# Editing an antibody against an AlpA family regulator

The target is an AlpA family transcriptional regulator from Acinetobacter.

Target sequence: MISNTAFDIVVNGIVLKPLRLKKKEVCDYLEFSVEQLRKVSMNDESFPRPIKTGSTRQSGVYYDFNEITVWKEKNYGK

Starting antibody Fv, numbered sequentially along each chain: VH: QVQLVQSGAEVKKPGSSVKVSCKASGGAIRFYFYGWVRQAPGQGLEWMGVINQIQDITDYPQRFQGRVTITADESTATAYMELRSLRSDDTAVYYCARIRMMFSSGLIFAYWGQGTLVTVSS VL: DIQMTQSPSSLSASVGDRVTITCRASDMIGTRLNWYQHKPGEAPKLLIYSASTLRTGVPSRFSGSGSGTDFTLTINNLQPEDFATYYCQQVYSRVISFGGGTKVEIK

Predicted structure:
């Protein structure tokens, strides 16, 4: 289970700041089609959940880059 | 699978500069580090520096600070390395690499360009 | 800065041999060490990352071991295509560094 907590990532002493990804950007980063992203979101409980930027229906929805990166390493790190 | 294609060989005079390009085909450039390594004749591999477009970071070893500039253009998926004030001992093959970042493993130089020979002579 | 010391600087071996190349770091780097094969006229090729993890597609005759400061690349059943120079690389510190290289020559 992946915690929905924003955090910094450090690689070789370089701090990766939090970055918000739209769905399309997640697809580009993971090299997934939209359908592949949909399937993994539905079938893998560990896949990061999207986050709303506000409380309204019109609020944008994003993924946290660091959460996606952690997931990517665990699932595609080899 | 990504391929990195570098610009062609160059012959330069001392005191001039060179800018080597590295185009990534088949992949996004934005989410990766791009690094540069050179090898002078008869020598080993020497680290020159890196760019991370996600964080707007460039980092260079002290010996290249002030002489090297590494940049990238997301729209063309191309990274660049410019080395200024060239000297004869800058003659080398210059390689770019796309670097995969991993928390547990650090930076992994998984894909390399074919190399660009830069010859600096009078 | 972390210095990487490789030994030997060169070696000669026959096809079928086992060869061992060592790499020592001047400070603790955990398992943040990569191994590369480099042939003249070609780009370096990643063989092993995280000290012992074989990259997909690299023949299983290559293996890596070690942690902390002392690391080993082993090539079993040496093949003609393994004639190359091998480099270790630490990726622990911000300033990345390579070992001096080990040239493997086929007798």
């Amino acid at each position: 289970m992946i915690s929905n907590t924003a955090f910094d990532i450090v690689v070789n002493g370089i701090v990766l700041k939090p970055l918000r990804l739209k769905k399309k950007e997640v697809c580009d980063y993971l090299e997934f089609s939209v359908e592949q992203l949909r399937k993994v979101s539905m079938n893998d409980e560990s896949f990061p959940r999207p986050i709303k930027t506000g409380s309204t229906r019109q609020s944008g929805v994003y993924y946290d880059f660091n959460e996606i990166t952690v997931w990517k390493e665990k699932n595609y790190g080899k | 699978q990504v391929q990195l294609v570098q610009s062609g060989a160059e012959v330069k005079k001392p005191g001039s500069s060179v800018k080597v390009s590295c185009k990534a085909s088949g992949g996004a450039i934005r989410f990766y580090f791009y690094g540069w390594v050179r090898q002078a004749p008869g020598q080993g591999l020497e680290w020159m520096g890196v760019i991370n477009q996600i964080q707007d970071i460039t980092d260079y070893p002290q010996r290249f600070q002030g002489r090297v500039t590494i940049t990238a253009d997301e729209s063309t998926a191309t990274a660049y390395m410019e080395l200024r004030s060239l000297r004869s001992d800058d003659t080398a093959v210059y390689y770019c690499a796309r670097i995969r970042m991993m928390f547990s493993s650090g930076l992994i130089f998984a894909y390399w360009g074919q190399g660009t020979l830069v010859t600096v002579s009078s | 800065d972390i210095q990487m010391t490789q030994s030997p600087s060169s070696l000669s071996a026959s096809v079928g041999d086992r060869v061992t190349i060592t790499c020592r770091a001047s400070d603790m780097i955990g398992t943040r060490l990569n191994w590369y094969q480099h042939k003249p006229g070609e780009a370096p090729k990643l063989l092993i990352y995280s000290a012992s993890t074989l990259r997909t597609g690299v023949p299983s005759r290559f293996s890596g071991s070690g942690s902390g400061t002392d690391f080993t690349l082993t090539i079993n059943n040496l093949q003609p295509e393994d004639f190359a120079t091998y480099y270790c690389q630490q990726v622990y510190s911000r300033v990345i560094s390579f070992g001096g290289g080990t040239k493997v020559e086929i007798k």

All structures and outcomes here are computed predictions, untested by experiment.

## CDR-H1 and CDR-L3

What happens when heavy-chain R30->Y is paired with light-chain V91->Q?

Result: Predicted affinity decreases. R30 forms a salt bridge with target E25, and the backbone of V91 hydrogen-bonds to target N12. Tyrosine cannot supply that positive charge, but the variant has no reliable modelled pose, and neither edit can be singled out.

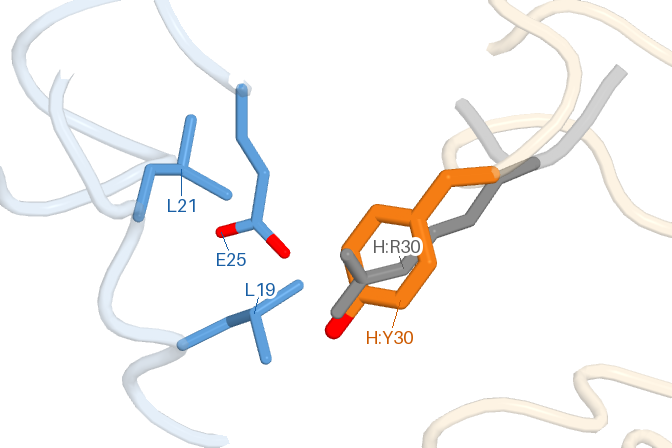
Heavy-chain R30->Y near target L19, L21 and E25, with the old side chain gray, the new one orange and target residues blue. Each close-up shows one of several predicted models, with close polar atoms joined by dashes; the text follows the consensus of the predictions, so the two can differ.

How do light-chain Y92->K and R94->E fare together?

Result: The pair is predicted to be harmful. Y92 only grazes target N12, while R94 makes a backbone-to-backbone hydrogen bond with it. Both edits change charge, but the variant's placement is too uncertain to reveal a cause. The starting design stays.

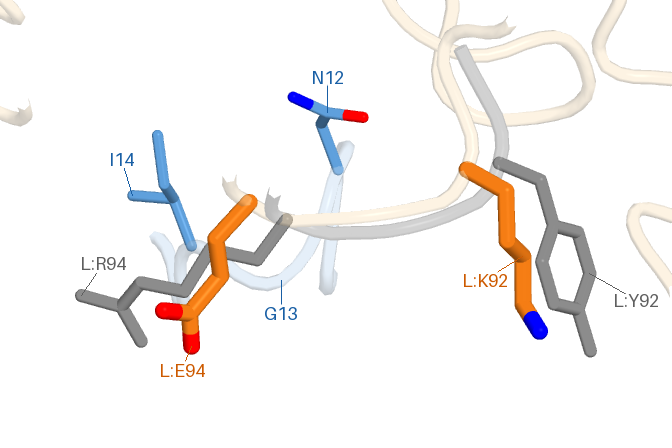
Light-chain Y92->K and R94->E near target N12, G13 and I14.

## CDR-H3 and CDR-H2

What does heavy-chain M102->L do in CDR-H3?

Result: Predicted affinity increases, making this the best design so far. Methionine lies against target E73 and G77, and leucine here against E73 alone. Heavy-chain F103 gains target V11 and L16, while target F65 trades heavy-chain F31 for Q55. The less flexible leucine may help seat the loop.

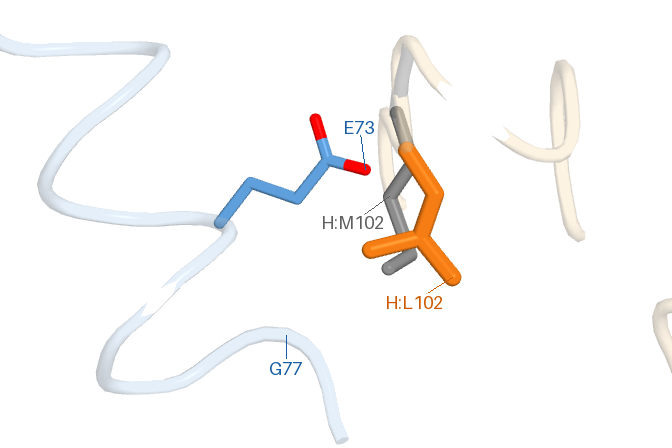
Heavy-chain M102->L beside target E73 and G77.

How does an aromatic ring, heavy-chain I57->Y, fare in CDR-H2?

Result: The score is essentially level, so I57 stays. Both side chains rest on target I14, in a strand, which seemingly accepts either nonpolar surface. Contacts shift elsewhere without net benefit: heavy-chain F31 gains target D28, for example, while heavy-chain Q55 loses target F65.

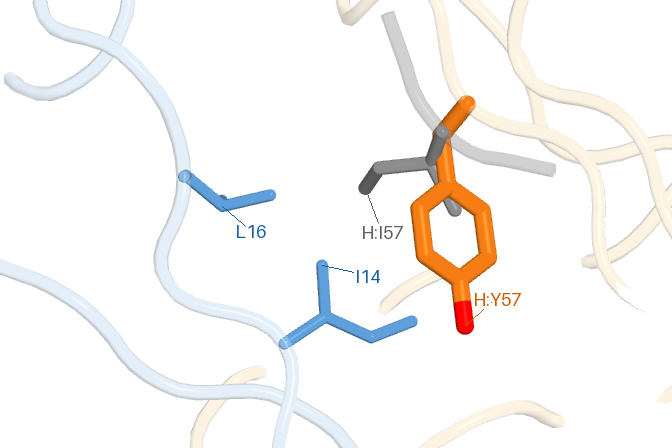
Heavy-chain I57->Y beside target I14 and L16.

What comes of combining heavy-chain T58->R and F103->I?

Result: The variant is far superior by the score and becomes the best design so far. Position 58, in CDR-H2, has no lasting target contact before or after. In CDR-H3, isoleucine keeps phenylalanine's packing with target I9, V70 and E73 and its backbone hydrogen bond to E73, but gives up V11, L16 and T69. A smaller side chain may fit more comfortably, though the contacts do not explain the gain and neither edit is tested alone.

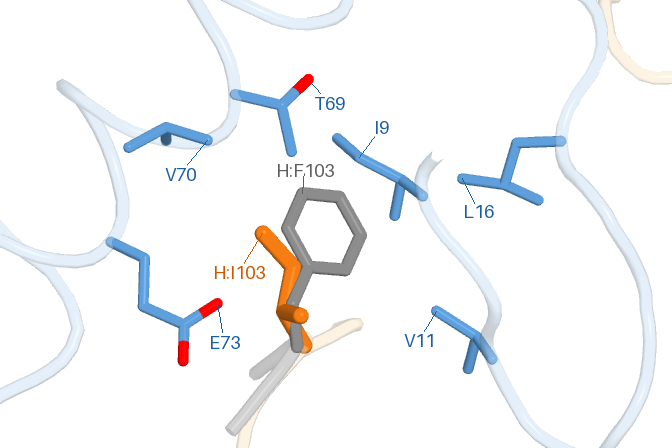
Heavy-chain F103->I among target I9, V11, L16, T69, V70 and E73.

What is the effect of an acid at the next position, heavy-chain S104->D?

Result: Predicted affinity falls. Serine hydrogen-bonds to target E73, in a helix, through both backbone and side chain. Aspartate loses those bonds and sets one negative charge beside another, probably adding repulsion.

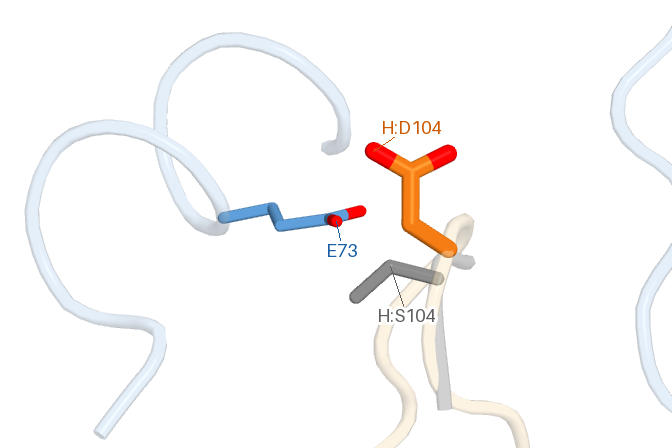
Heavy-chain S104->D beside target E73.

And what about heavy-chain S104->P?

Result: This edit is predicted to be very harmful, and S104 stays. Proline has neither a hydroxyl nor a backbone NH to offer target E73, and merely brushes target V10. Heavy-chain L102 and I103 also lose their packing and backbone bond, respectively, with E73, suggesting a distorted loop. A new salt bridge from heavy-chain R100 to E73 does not compensate.

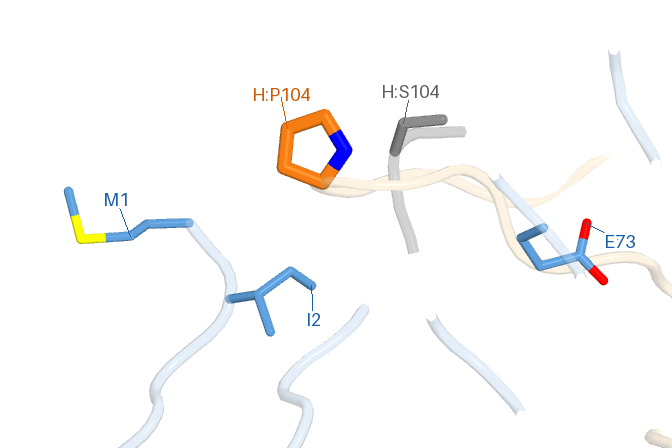
Heavy-chain S104->P with target M1, I2 and E73.

How does a longer side chain, heavy-chain I54->M, do in CDR-H2?

Result: Predicted affinity hardly moves, so I54 remains. Isoleucine touches target L19, and methionine reaches F65 as well. Both suit this hydrophobic patch, and the added contact may be offset by the cost of ordering a flexible side chain.

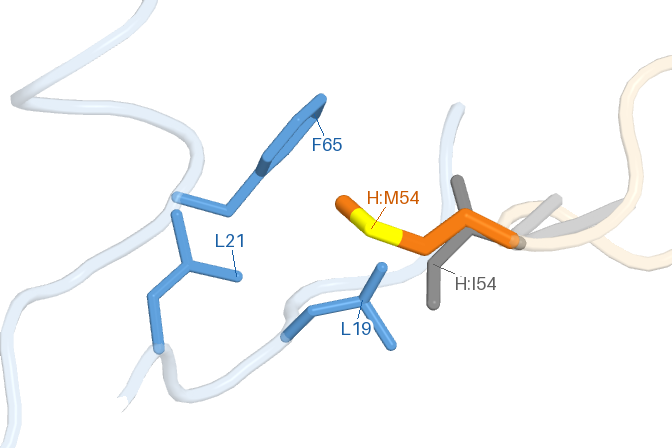
Heavy-chain I54->M near target L19, L21 and F65.

## CDR-H3 beside target E73 and N12

What follows from enlarging a side chain with heavy-chain L102->W?

Result: The variant is inferior by the score. In the best design so far, leucine lies against target E73 and G77, and tryptophan meets the same pair. Its bulk brings no new partner and may be awkward to accommodate.

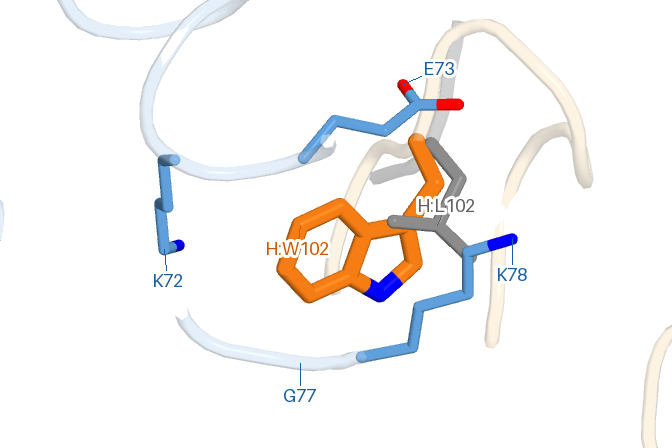
Heavy-chain L102->W near target K72, E73, G77 and K78.

How does the polar edit heavy-chain L107->Q fare?

Result: Predicted affinity drops. Leucine packs against target V11 and N12. Glutamine keeps N12 and adds a hydrogen bond to it, but loses V11, while heavy-chain M101 loses target L16. The hydrophobic packing appears to be worth more than the new bond.

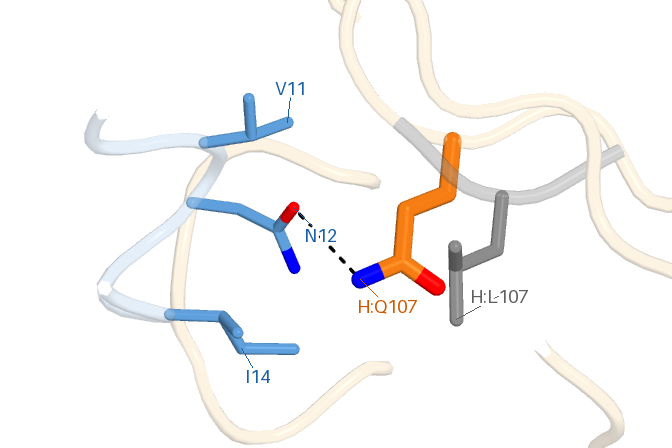
Heavy-chain L107->Q near target V11, N12 and I14.

What does swapping leucine for its isomer, heavy-chain L102->I, do?

Result: The swap is predicted to be harmful, so L102 stays. Isoleucine keeps target E73 but loses G77, and heavy-chain S104 loses its hydrogen bonds to E73. Branching next to the backbone may shift the loop. Since leucine also outdoes methionine and tryptophan, shape seems to matter beyond hydrophobicity.

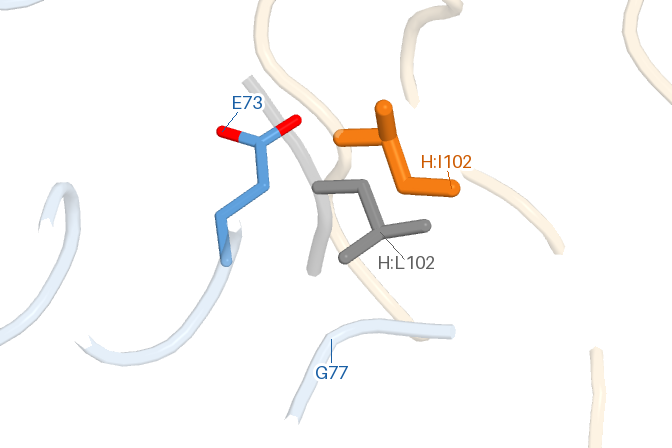
Heavy-chain L102->I beside target E73 and G77.

What happens with a positive charge, heavy-chain L107->K?

Result: Predicted affinity decreases sharply, and L107 is retained. Lysine gives up leucine's packing with target V11 and N12 and finds no stable partner. Heavy-chain M101 again loses target L16, and heavy-chain S104 loses its bonds to target E73. As with glutamine, a polar group seems ill suited to this spot, and a charged one more so.

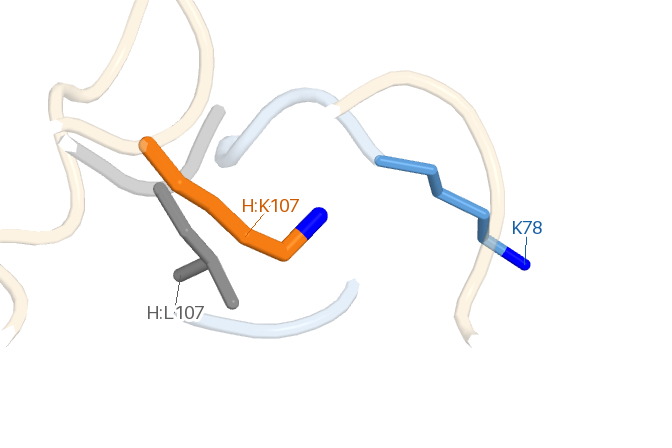
Heavy-chain L107->K with target K78, the old binder superimposed on the new pose.

## CDR-H2, CDR-L3 and CDR-H1

What does heavy-chain N52->L bring to CDR-H2?

Result: The edit is predicted to be helpful and joins the best design so far. Asparagine has no persistent target contact, while leucine just reaches target L16. A nonpolar neighbour plausibly suits that strand residue, although so light a touch explains little.

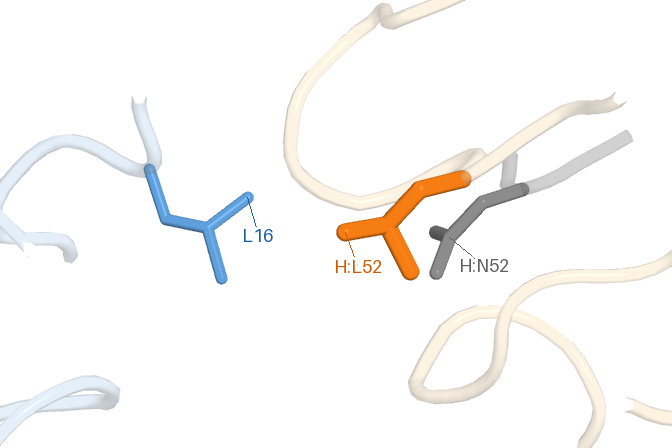
Heavy-chain N52->L beside target L16.

How do heavy-chain Q55->V and light-chain Y92->S fare together?

Result: They are inferior by the score and are not kept. Glutamine packs against target L16 and K17 and hydrogen-bonds to the K17 backbone. The shorter, nonpolar valine cannot make that bond and only skims L16. At light-chain 92, tyrosine and serine both graze target N12 and G13. The contacts point toward position 55, without isolating it.

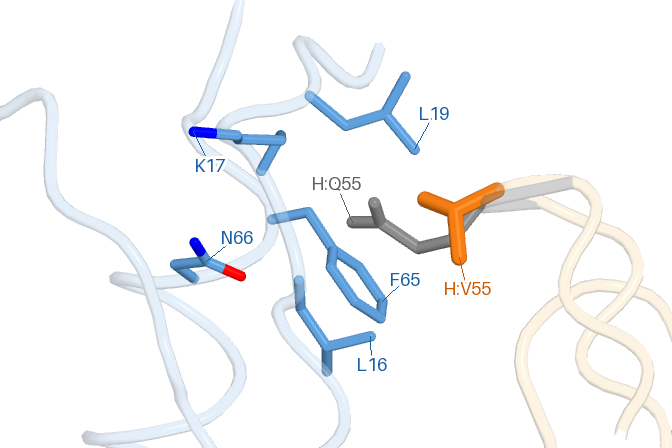
Heavy-chain Q55->V near target L16, K17, L19, F65 and N66.

What if that tyrosine loses its side chain entirely, with light-chain Y92->G alone?

Result: The edit is predicted to be harmless but no help, so Y92 stays. Its faint contacts with target N12 and G13 disappear, as does the packing of light-chain R94 on target I14. The ring seems dispensable, which strengthens the suspicion that heavy-chain Q55->V causes the preceding decline.

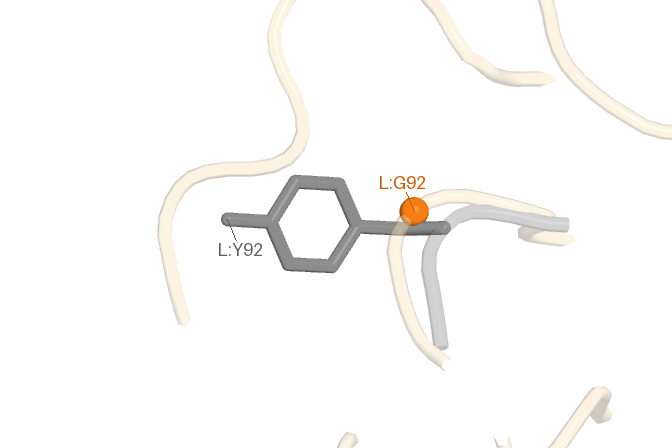
Light-chain Y92->G, with no target residue near enough to draw.

What is the effect of heavy-chain F31->L in CDR-H1?

Result: Predicted affinity is about unchanged, and F31 stays. Phenylalanine spans target L21, E25, D28, Y29 and F65, whereas leucine keeps only D28 and Y29. Heavy-chain I54 also loses F65. Gains elsewhere may compensate: heavy-chain Y32 hydrogen-bonds to the target D28 backbone, and heavy-chain I103 reaches target T69.

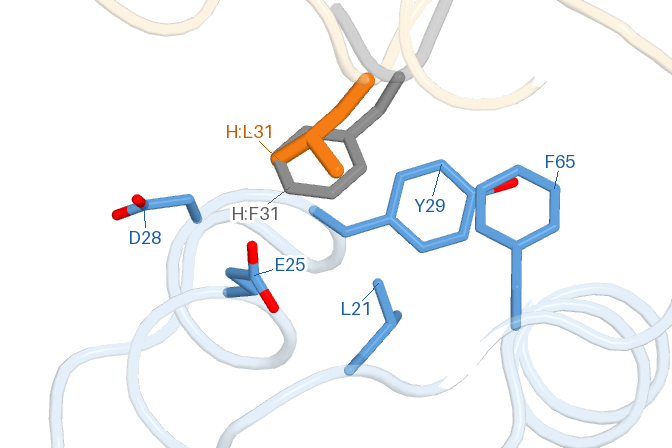
Heavy-chain F31->L among target L21, E25, D28, Y29 and F65.

## What the target wants from a binder

The best design overall carries heavy-chain N52->L, T58->R, M102->L and F103->I. It is far superior to the start by the score, and its interface is modelled with confidence.

Final sequence: VH: QVQLVQSGAEVKKPGSSVKVSCKASGGAIRFYFYGWVRQAPGQGLEWMGVILQIQDIRDYPQRFQGRVTITADESTATAYMELRSLRSDDTAVYYCARIRMLISSGLIFAYWGQGTLVTVSS VL: DIQMTQSPSSLSASVGDRVTITCRASDMIGTRLNWYQHKPGEAPKLLIYSASTLRTGVPSRFSGSGSGTDFTLTINNLQPEDFATYYCQQVYSRVISFGGGTKVEIK

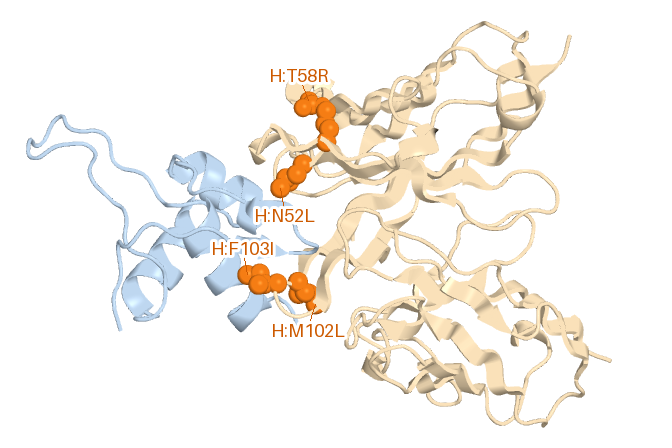
The final complex, with the target pale blue, the binder pale orange and side chains that differ from the start as orange spheres.

The predictions favor a largely hydrophobic CDR-H3 anchored by hydrogen bonds to target E73. In the heavy chain, that means leucine at 102, the small hydrogen-bond donor serine at 104 and nonpolar leucine at 107. Heavy-chain I103 covers target I9 and V70, though its credit is shared with R58.

Around this core, the predictions favor heavy-chain leucine at 52, near target L16, and probably glutamine at 55 for the target K17 backbone. The modelled interface also retains the heavy-chain R30 salt bridge to target E25 and the backbone bonds from light-chain 91, 93 and 94 to target N12, although their separate contributions are untested. Heavy-chain 31, 54 and 57 each tolerate another hydrophobic residue, and light-chain 92 tolerates glycine.

The predictions disfavor an acid or proline at heavy-chain 104, tryptophan or isoleucine at 102, and polar or charged side chains at 107.